Q: The target is a DUF559 domain-containing protein: MIKLLEQYLGSINESIYNKKRPRAEGTELITSVIQTFAKENQFGFEREVFLGLTRKTNDYKGLIDIIIIKPDGTRYAIEIDSSNKKWSLEKLIHAHNIGYVPVWIRWHTKIKIEIPKHINLINLIKGK

The starting antibody Fv, numbered sequentially along each chain, is: VH: QVQLVQSGAEVKKPGSSVKVSCKASGGNFNRLLISWVRQAPGQGLEWMGGILPKSGSANYAQKFQGRVTITADESSAYMELSSLRSEDTAVYYCATIDLRSPFNYFDYWGQGTLVTVSS VL: DIQMTQSPSTLSASVGDRVTITCRASQNINKVLAWYQQKPGKAPNLLIYKASTLHTGVPSRFSGSGSGTEFTLTISSLQPDDLATYYCQQTKGPYTFGQGTKVEVK

Computed backbone of the complex, before any changes:
């Protein structure tokens, strides 16, 4: 699954770095490619899913950007970030602990924080 | 509250096929993962495969790959097992996972369908 | 695939006894484990999911514990209604079940 998803995302790598496009549109383009990937492979696809983690500093519900579900019961938790968000990694660690395959999709800025073991990285950062 | 009602018992000859149905009611069928689990007499439970009815996507346990086909329509799932042998004699269950739950567990089971394969 | 091994295969106990059933996974499954009870001629019933969370309507004498590769199901005071075969299941996927533990009355 992860390697095939990475191939899908490779096809749009230049498009997310179009300087005439707002950065928020780059994240939505990545999301739409993942939705197309799920549709074409007939996987389950859900957005903004609460897996039970509440942020201690503000009691915000931790929403996972995308969940992909296979018929064999395998579930993937995907976070898409343009920056080094430790909170996204905390959500992915939690997802891993409850049985999800954690996936971090990074684009735009360099990775400057430690990536926990078991988190699968898809690196779309240009020139890296 | 999901209820699962399966088709009746069947007696089959070796080399033939069987198709078992599982009708779901009382819930949102497109929010389920439907699995098929079998149990030979005096034996344990064995997962055969599952389907996401919303997409029609199915996955099979490696042991059954090539012999099993799982399909769904608006409210029912179907499991077809081909090239039957005597060791395929078992009770076949459908069971569900509600995808609104973030956790996988089979909380609803059909009543089971006995398939007997004999010459 | 992840193999699940239960022990014992058969267990004899008296009403009121504390009963413990063990399940081992061939690799780390964190807490992604369910327990089922099955009576003869009936479909399995969910008892516990997420290793330790009781399913709705399950008597409080049932409890589950464990993480990683070793898990237990405990019945604190065995009742006649608890005479059944018990199965563990890893739910990380693709799903696999333990071989079962039959609980009998002495």
């Amino acid at each position: 699954m992860i390697k095939l998803l990475e191939q899908y995302l490779g096809s749009i790598n230049e498009s997310i770095y179009n300087k005439k496009r707002p950065r928020a549109e780059g994240t939505e383009l990545i999301t739409s490619v993942i939705q197309t990937f799920a549709k074409e492979n007939q996987f389950g696809f859900e957005r903004e899913v609460f897996l039970g983690l509440t942020r201690k500093t503000n009691d915000y519900k931790g929403l996972i950007d995308i969940i992909i579900i296979k018929p064999d019961g395998t579930r993937y938790a995907i976070e898409i970030d343009s920056s080094n968000k430790k909170w996204s990694l905390e959500k992915l660690i939690h997802a891993h602990n409850i049985g999800y395959v954690p996936v971090w999709i990074r684009w735009h800025t360099k990775i400057k924080i430690e990536i926990p073991k078991h988190i699968n990285l898809i690196n779309l950062i240009k020139g890296k | 509250q999901v209820q699962l009602v399966q088709s009746g018992a069947e007696v089959k000859k070796p080399g033939s096929s069987v198709k078992v149905s599982c009708k779901a009611s009382g819930g949102n069928f497109n929010r389920l993962l439907i699995s098929w689990v079998r149990q030979a007499p005096g034996q344990g439970l064995e997962w055969m495969g599952g389907i996401l009815p919303k997409s029609g996507s199915a996955n099979y346990a490696q042991k059954f790959q090539g012999r099993v086909t799982i399909t769904a329509d608006e409210s029912s799932a179907y499991m077809e097992l081909s090239s039957l042998r005597s060791e395929d004699t078992a009770v076949y269950y459908c069971a569900t996972i509600d995808l609104r739950s973030p956790f996988n567990y089979f909380d609803y089971w059909g009543q089971g369908t006995l398939v007997t394969v004999s010459s | 695939d992840i193999q699940m091994t239960q022990s014992p295969s058969t267990l004899s106990a008296s009403v009121g006894d504390r009963v413990t059933i063990t399940c081992r996974a061939s690799q780390n499954i964190n807490k992604v484990l369910a327990w089922y009870q099955q009576k003869p001629g009936k479909a399995p019933n969910l008892l516990i999911y997420k290793a330790s969370t009781l399913h709705t309507g399950v008597p409080s004498r049932f409890s589950g514990s464990g993480s990683g590769t070793e898990f237990t199901l405990t019945i604190s005071s065995l009742q006649p209604d608890d005479l059944a075969t018990y199965y563990c299941q890893q739910t990380k996927g693709p799903y696999t079940f333990g071989q079962g533990t039959k609980v009998e009355v002495k």

A: All structures and binding outcomes here are computed, not measured.

Q: Heavy-chain Gly50, in CDR-H2, grazes target Pro71. What's the binding verdict on G50T?

A: Unfavorable: predicted binding is weaker. No reliable pose emerges, but there may be too little room for a branched side chain.

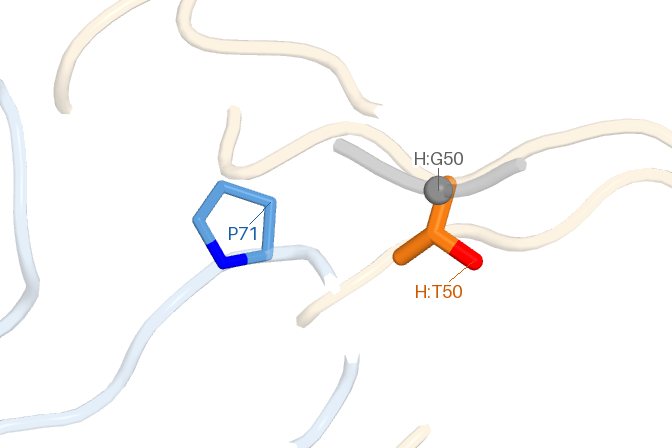
Heavy-chain G50T near target Pro71, with the old side chain gray, the new one orange and target residues blue. Only one of the repeated predictions is pictured each time, with dashes for its possible hydrogen bonds; only those that persist from model to model count as bonds in the text.

Q: Light-chain Gly93, in CDR-L3, lightly touches target Asp72 and Thr74. Does the antibody bind better with G93N?

A: No, it is predicted to bind worse. Its placement is uncertain, though asparagine may crowd this target loop.

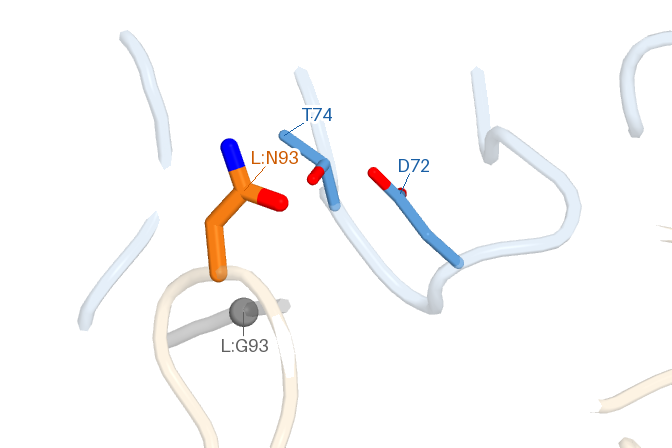
Light-chain G93N near target Asp72 and Thr74.

Q: Heavy-chain Leu52, in CDR-H2, rests against target Pro71. Does L52F improve recognition?

A: No, predicted recognition is about the same. The ring contacts target Phe43, Ile69, Lys70 and Pro71. Losses elsewhere may offset this: heavy-chain Ser55's hydrogen bond to target Gln42, and light-chain Val32's packing against target Ile98.

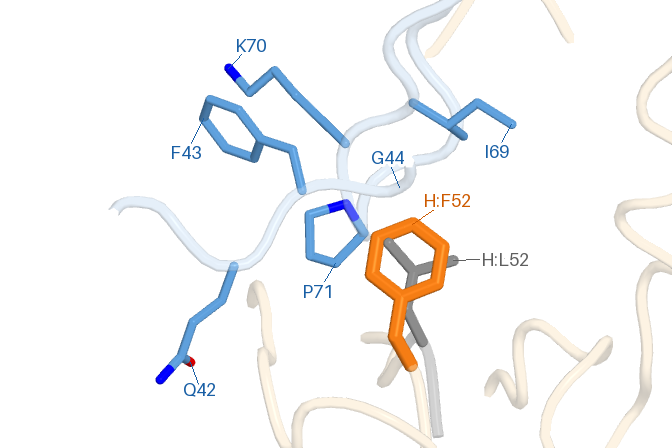
Heavy-chain L52F among target Phe43, Ile69, Lys70 and Pro71.

Q: Light-chain Pro94, in CDR-L3, just reaches target Asp72. Should P94R bind worse than the baseline?

A: No, it is expected to bind better, and becomes the baseline. Arginine lies against target Asp72, and their backbones form a hydrogen bond. Unlike proline, it offers a backbone NH and more conformational freedom, which may explain the gain. Heavy-chain Ser55 also adds a backbone hydrogen bond to target Gln42.

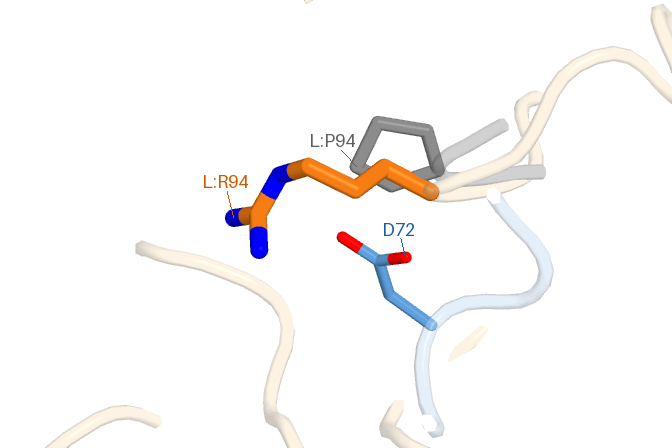
Light-chain P94R beside target Asp72.

Q: Light-chain Gly93 now skims target Asp72, Gly73 and Thr74. What's the verdict on G93S?

A: Indifferent: no real change is predicted, so glycine stays. Serine makes little contact, and perhaps fits where the larger asparagine does not. Heavy-chain Arg100 gains a hydrogen bond to target Glu48, while heavy-chain Leu33, Trp47 and Ser57 lose contacts.

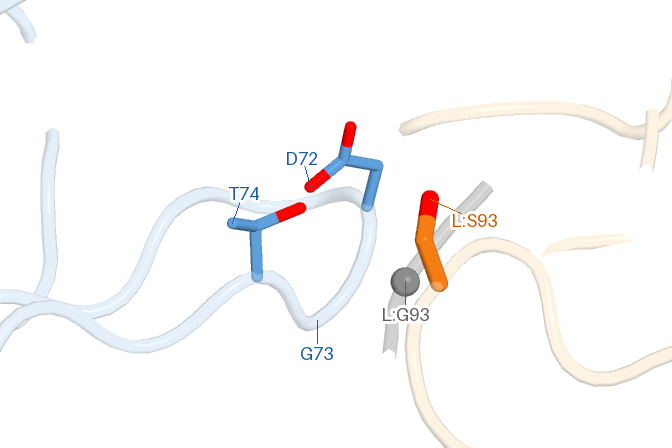
Light-chain G93S near target Asp72, Gly73 and Thr74.

Q: In this baseline, heavy-chain Leu52 nestles among target Phe43, Ile69, Lys70 and Pro71. Is binding better with L52W?

A: No, it is predicted to be far worse, with no dependable pose. A site that accepts leucine or phenylalanine may be too tight for tryptophan's double ring.

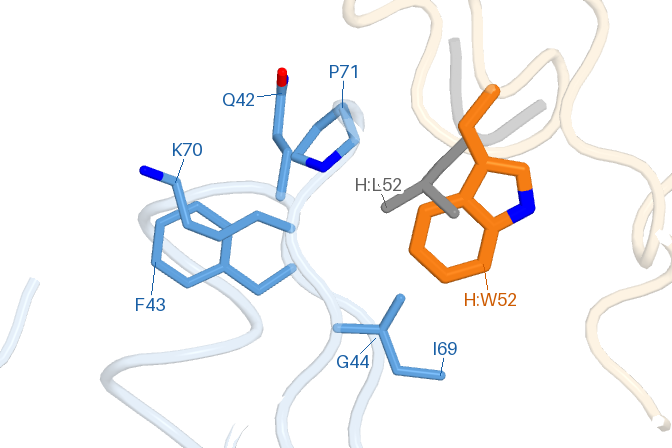
Heavy-chain L52W among target Phe43, Ile69, Lys70 and Pro71.

Q: Heavy-chain Leu52 covers that patch, and light-chain Arg94 holds target Asp72. Does changing both, as L52N/R94T, improve recognition?

A: No, modelled recognition worsens greatly, and the antibody cannot be placed with confidence. Polar asparagine may suit the largely hydrophobic patch poorly, and threonine lacks arginine's reach, but their effects cannot be separated.

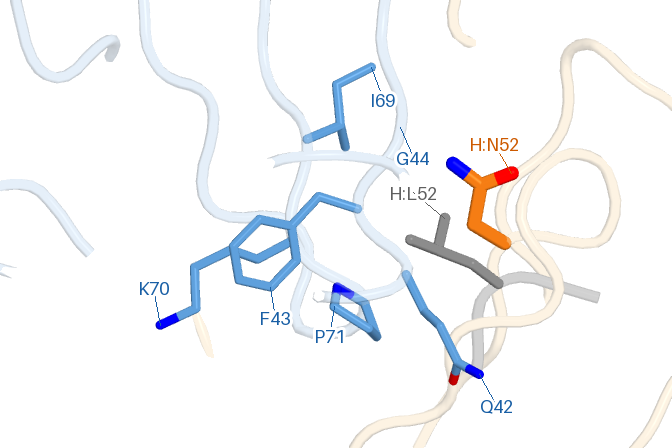
Heavy-chain L52N among target Phe43, Ile69, Lys70 and Pro71.

Q: Heavy-chain Leu33, in CDR-H1, presses on target Pro71. Should L33V bind worse than the baseline?

A: No, predicted binding improves, and valine is carried forward. It only brushes target Pro71, while heavy-chain Asn59 gains a hydrogen bond to the backbone of target Asp72. The shorter side chain may let this target loop settle more comfortably.

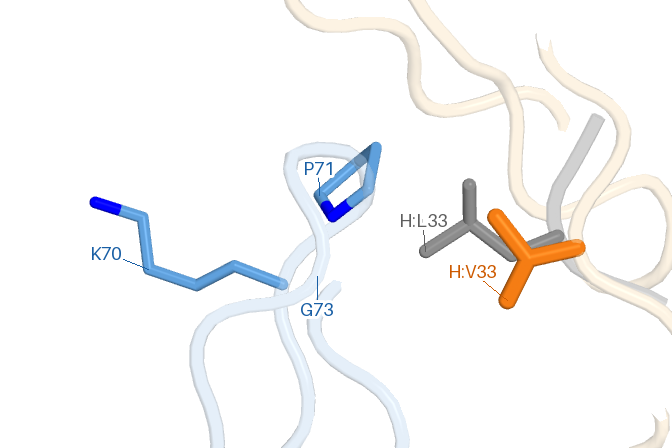
Heavy-chain L33V near target Lys70, Pro71 and Gly73.

Q: In CDR-L3, light-chain Lys92 grazes target Gly73, Thr74 and Gly99, while light-chain Arg94 bonds to target Asp72. What's the verdict on K92S/R94H?

A: Unfavorable: much weaker predicted binding. Serine only skims target Thr74. Histidine touches and hydrogen-bonds to target Asp72, but the bond between backbones disappears, as does light-chain packing against target Asn97, Ile98 and Gly99. Either change might shift the light chain's seating.

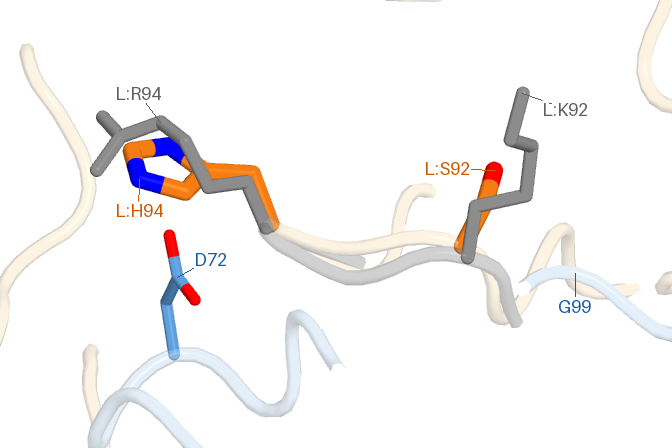
Light-chain K92S/R94H with target Asp72 and Gly99.

Q: Light-chain Tyr95, also in CDR-L3, lies against target Gly73. Is binding better with Y95H?

A: No, the prediction is far worse. There is no trustworthy pose, but the smaller, more polar ring may cover the glycine's exposed backbone less well.

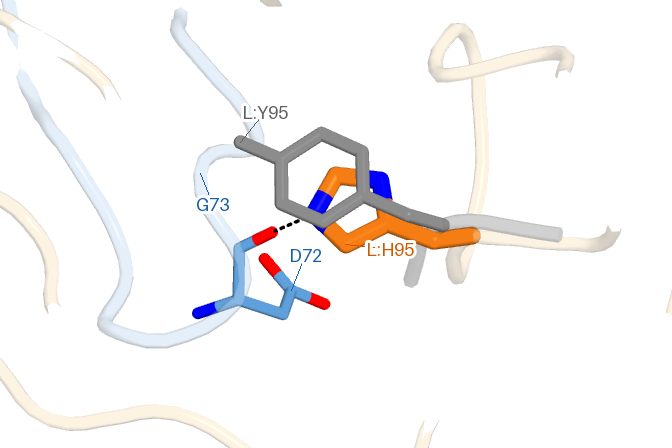
Light-chain Y95H near target Asp72 and Gly73.

Q: Heavy-chain Ser55, in CDR-H2, touches target Gln42 and hydrogen-bonds to it through both backbone and hydroxyl. Does S55L improve recognition?

A: No, predicted recognition worsens. Leucine keeps the backbone's bond and contacts target Gln42 and Phe43, but the added packing apparently cannot replace the hydroxyl's bond.

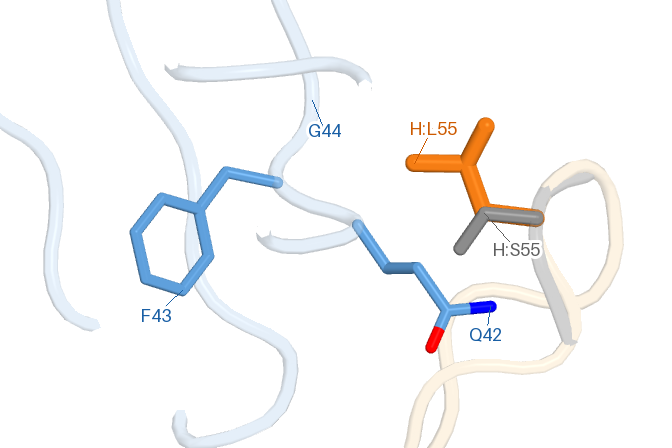
Heavy-chain S55L near target Gln42, Phe43 and Gly44.

Q: Light-chain Asn30, in CDR-L1, hydrogen-bonds to the backbone of target His96 and contacts target Asn97. Light-chain Arg94 still holds target Asp72. Should the N30K/R94P candidate bind worse?

A: Yes, it is expected to bind worse than the baseline. Lysine rests against target His96 and Asn97, and proline against target Asp72. Both positions lose their hydrogen bonds, and either loss could matter.

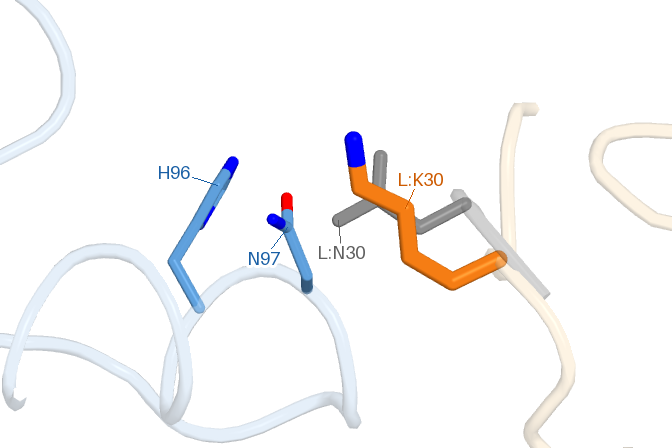
Light-chain N30K beside target His96 and Asn97.

Q: Light-chain Val32, in CDR-L1, sits against target Ile98 and Gly99. What's the verdict on V32A?

A: Indifferent: computed binding hardly moves, so valine stays. Alanine makes only glancing contact, and some heavy-chain contacts go. Possibly in compensation, light-chain Lys31 forms a backbone hydrogen bond with target Asn97, and light-chain Lys50 meets target Ile98.

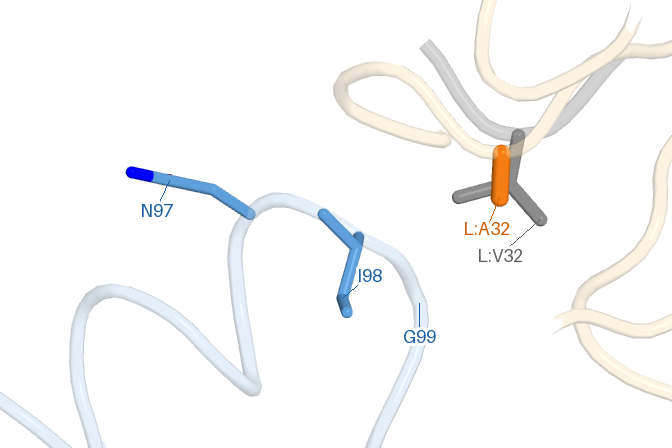
Light-chain V32A near target Asn97, Ile98 and Gly99.

Q: In CDR-H3, heavy-chain Leu99 contacts target Ile69, and heavy-chain Ser101's backbone hydrogen-bonds to target Arg75. Is binding better with L99N/S101N?

A: Yes, it is predicted to be better, and this candidate becomes the baseline. Both contacts persist. Heavy-chain Asn99, Arg31 and Arg100 now pack against target Glu46, and heavy-chain Asp98's backbone bonds to target Arg75, though heavy-chain Ser57, Asn59 and Phe103 lose hydrogen bonds. A more polar loop may suit this charged surface, but neither change can be credited alone.

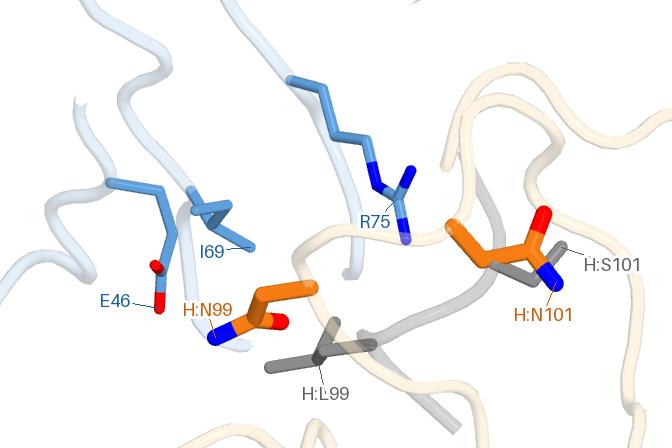
Heavy-chain L99N/S101N with target Glu46, Ile69 and Arg75.

Q: Light-chain Arg94 has both packing and a backbone hydrogen bond with target Asp72. Does R94N improve recognition?

A: No, modelled recognition worsens. Asparagine keeps the bond but loses the packing, suggesting that arginine's length, and perhaps its positive charge, also contributes.

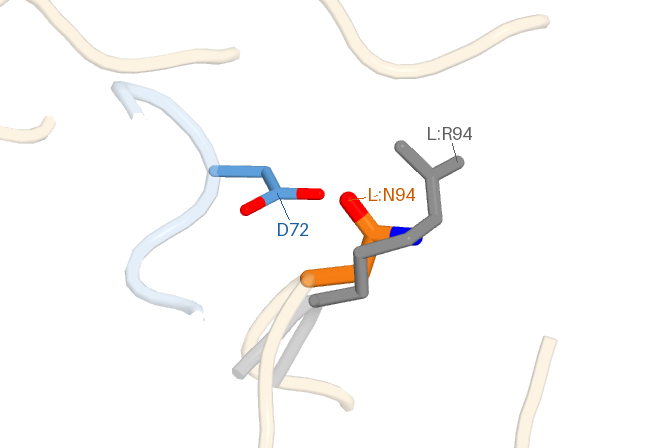
Light-chain R94N beside target Asp72.

Q: Heavy-chain Asn101 bonds through its backbone to target Arg75, and light-chain Lys92 brushes target Gly73, Thr74 and Gly99. Should N101T/K92H bind worse than the baseline?

A: Yes, predicted binding is far worse. Without a credible pose, contacts cannot explain the drop or assign it to either change.

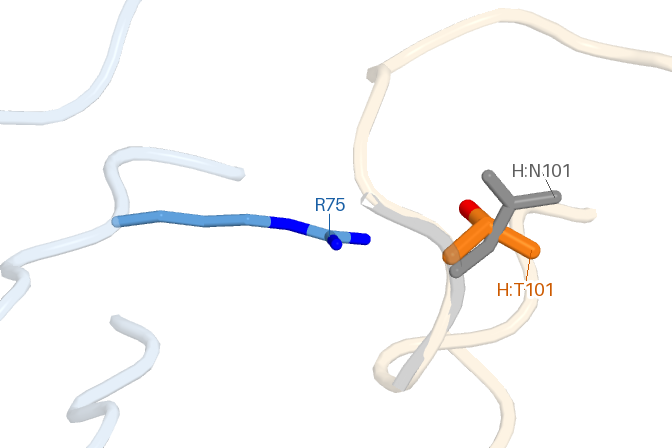
Heavy-chain N101T beside target Arg75.

Q: Which candidate is best overall?

A: The one with heavy-chain L33V/L99N/S101N and light-chain P94R. It is predicted to bind far better than the start, with a confidently modelled interface: VH: QVQLVQSGAEVKKPGSSVKVSCKASGGNFNRLVISWVRQAPGQGLEWMGGILPKSGSANYAQKFQGRVTITADESSAYMELSSLRSEDTAVYYCATIDNRNPFNYFDYWGQGTLVTVSS VL: DIQMTQSPSTLSASVGDRVTITCRASQNINKVLAWYQQKPGKAPNLLIYKASTLHTGVPSRFSGSGSGTEFTLTISSLQPDDLATYYCQQTKGRYTFGQGTKVEVK

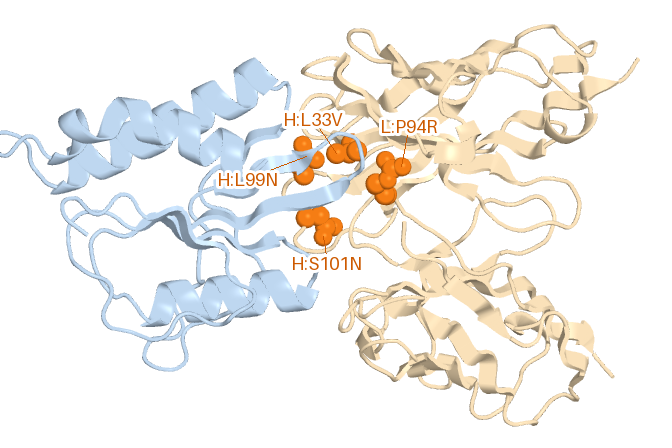
The final complex, with the target pale blue, the antibody pale orange and the changed side chains as orange spheres.

Q: What does this target want from a binder?

A: The predictions favor a close, uncrowded fit around target Pro71, Asp72 and Gly73. On the heavy chain, that means valine at 33, glycine at 50 and leucine or phenylalanine at 52, with Trp47 and Asn59 alongside. On the light chain, it means glycine or serine at 93, arginine at 94 and tyrosine at 95.

Around this core, they favor heavy-chain Ser55's hydroxyl at target Gln42, and a CDR-H3 with polar residues facing target Glu46 and backbone hydrogen bonds to target Arg75. In the final model, heavy-chain Arg100 forms a salt bridge with target Glu46, while heavy-chain Phe103 and light-chain Val32 cover target Ile98.

They disfavor excess bulk at heavy-chain 50 and 52 or light-chain 93, shorter side chains at light-chain 94 and 95, and trading heavy-chain Ser55's hydrogen bond for hydrophobic contact.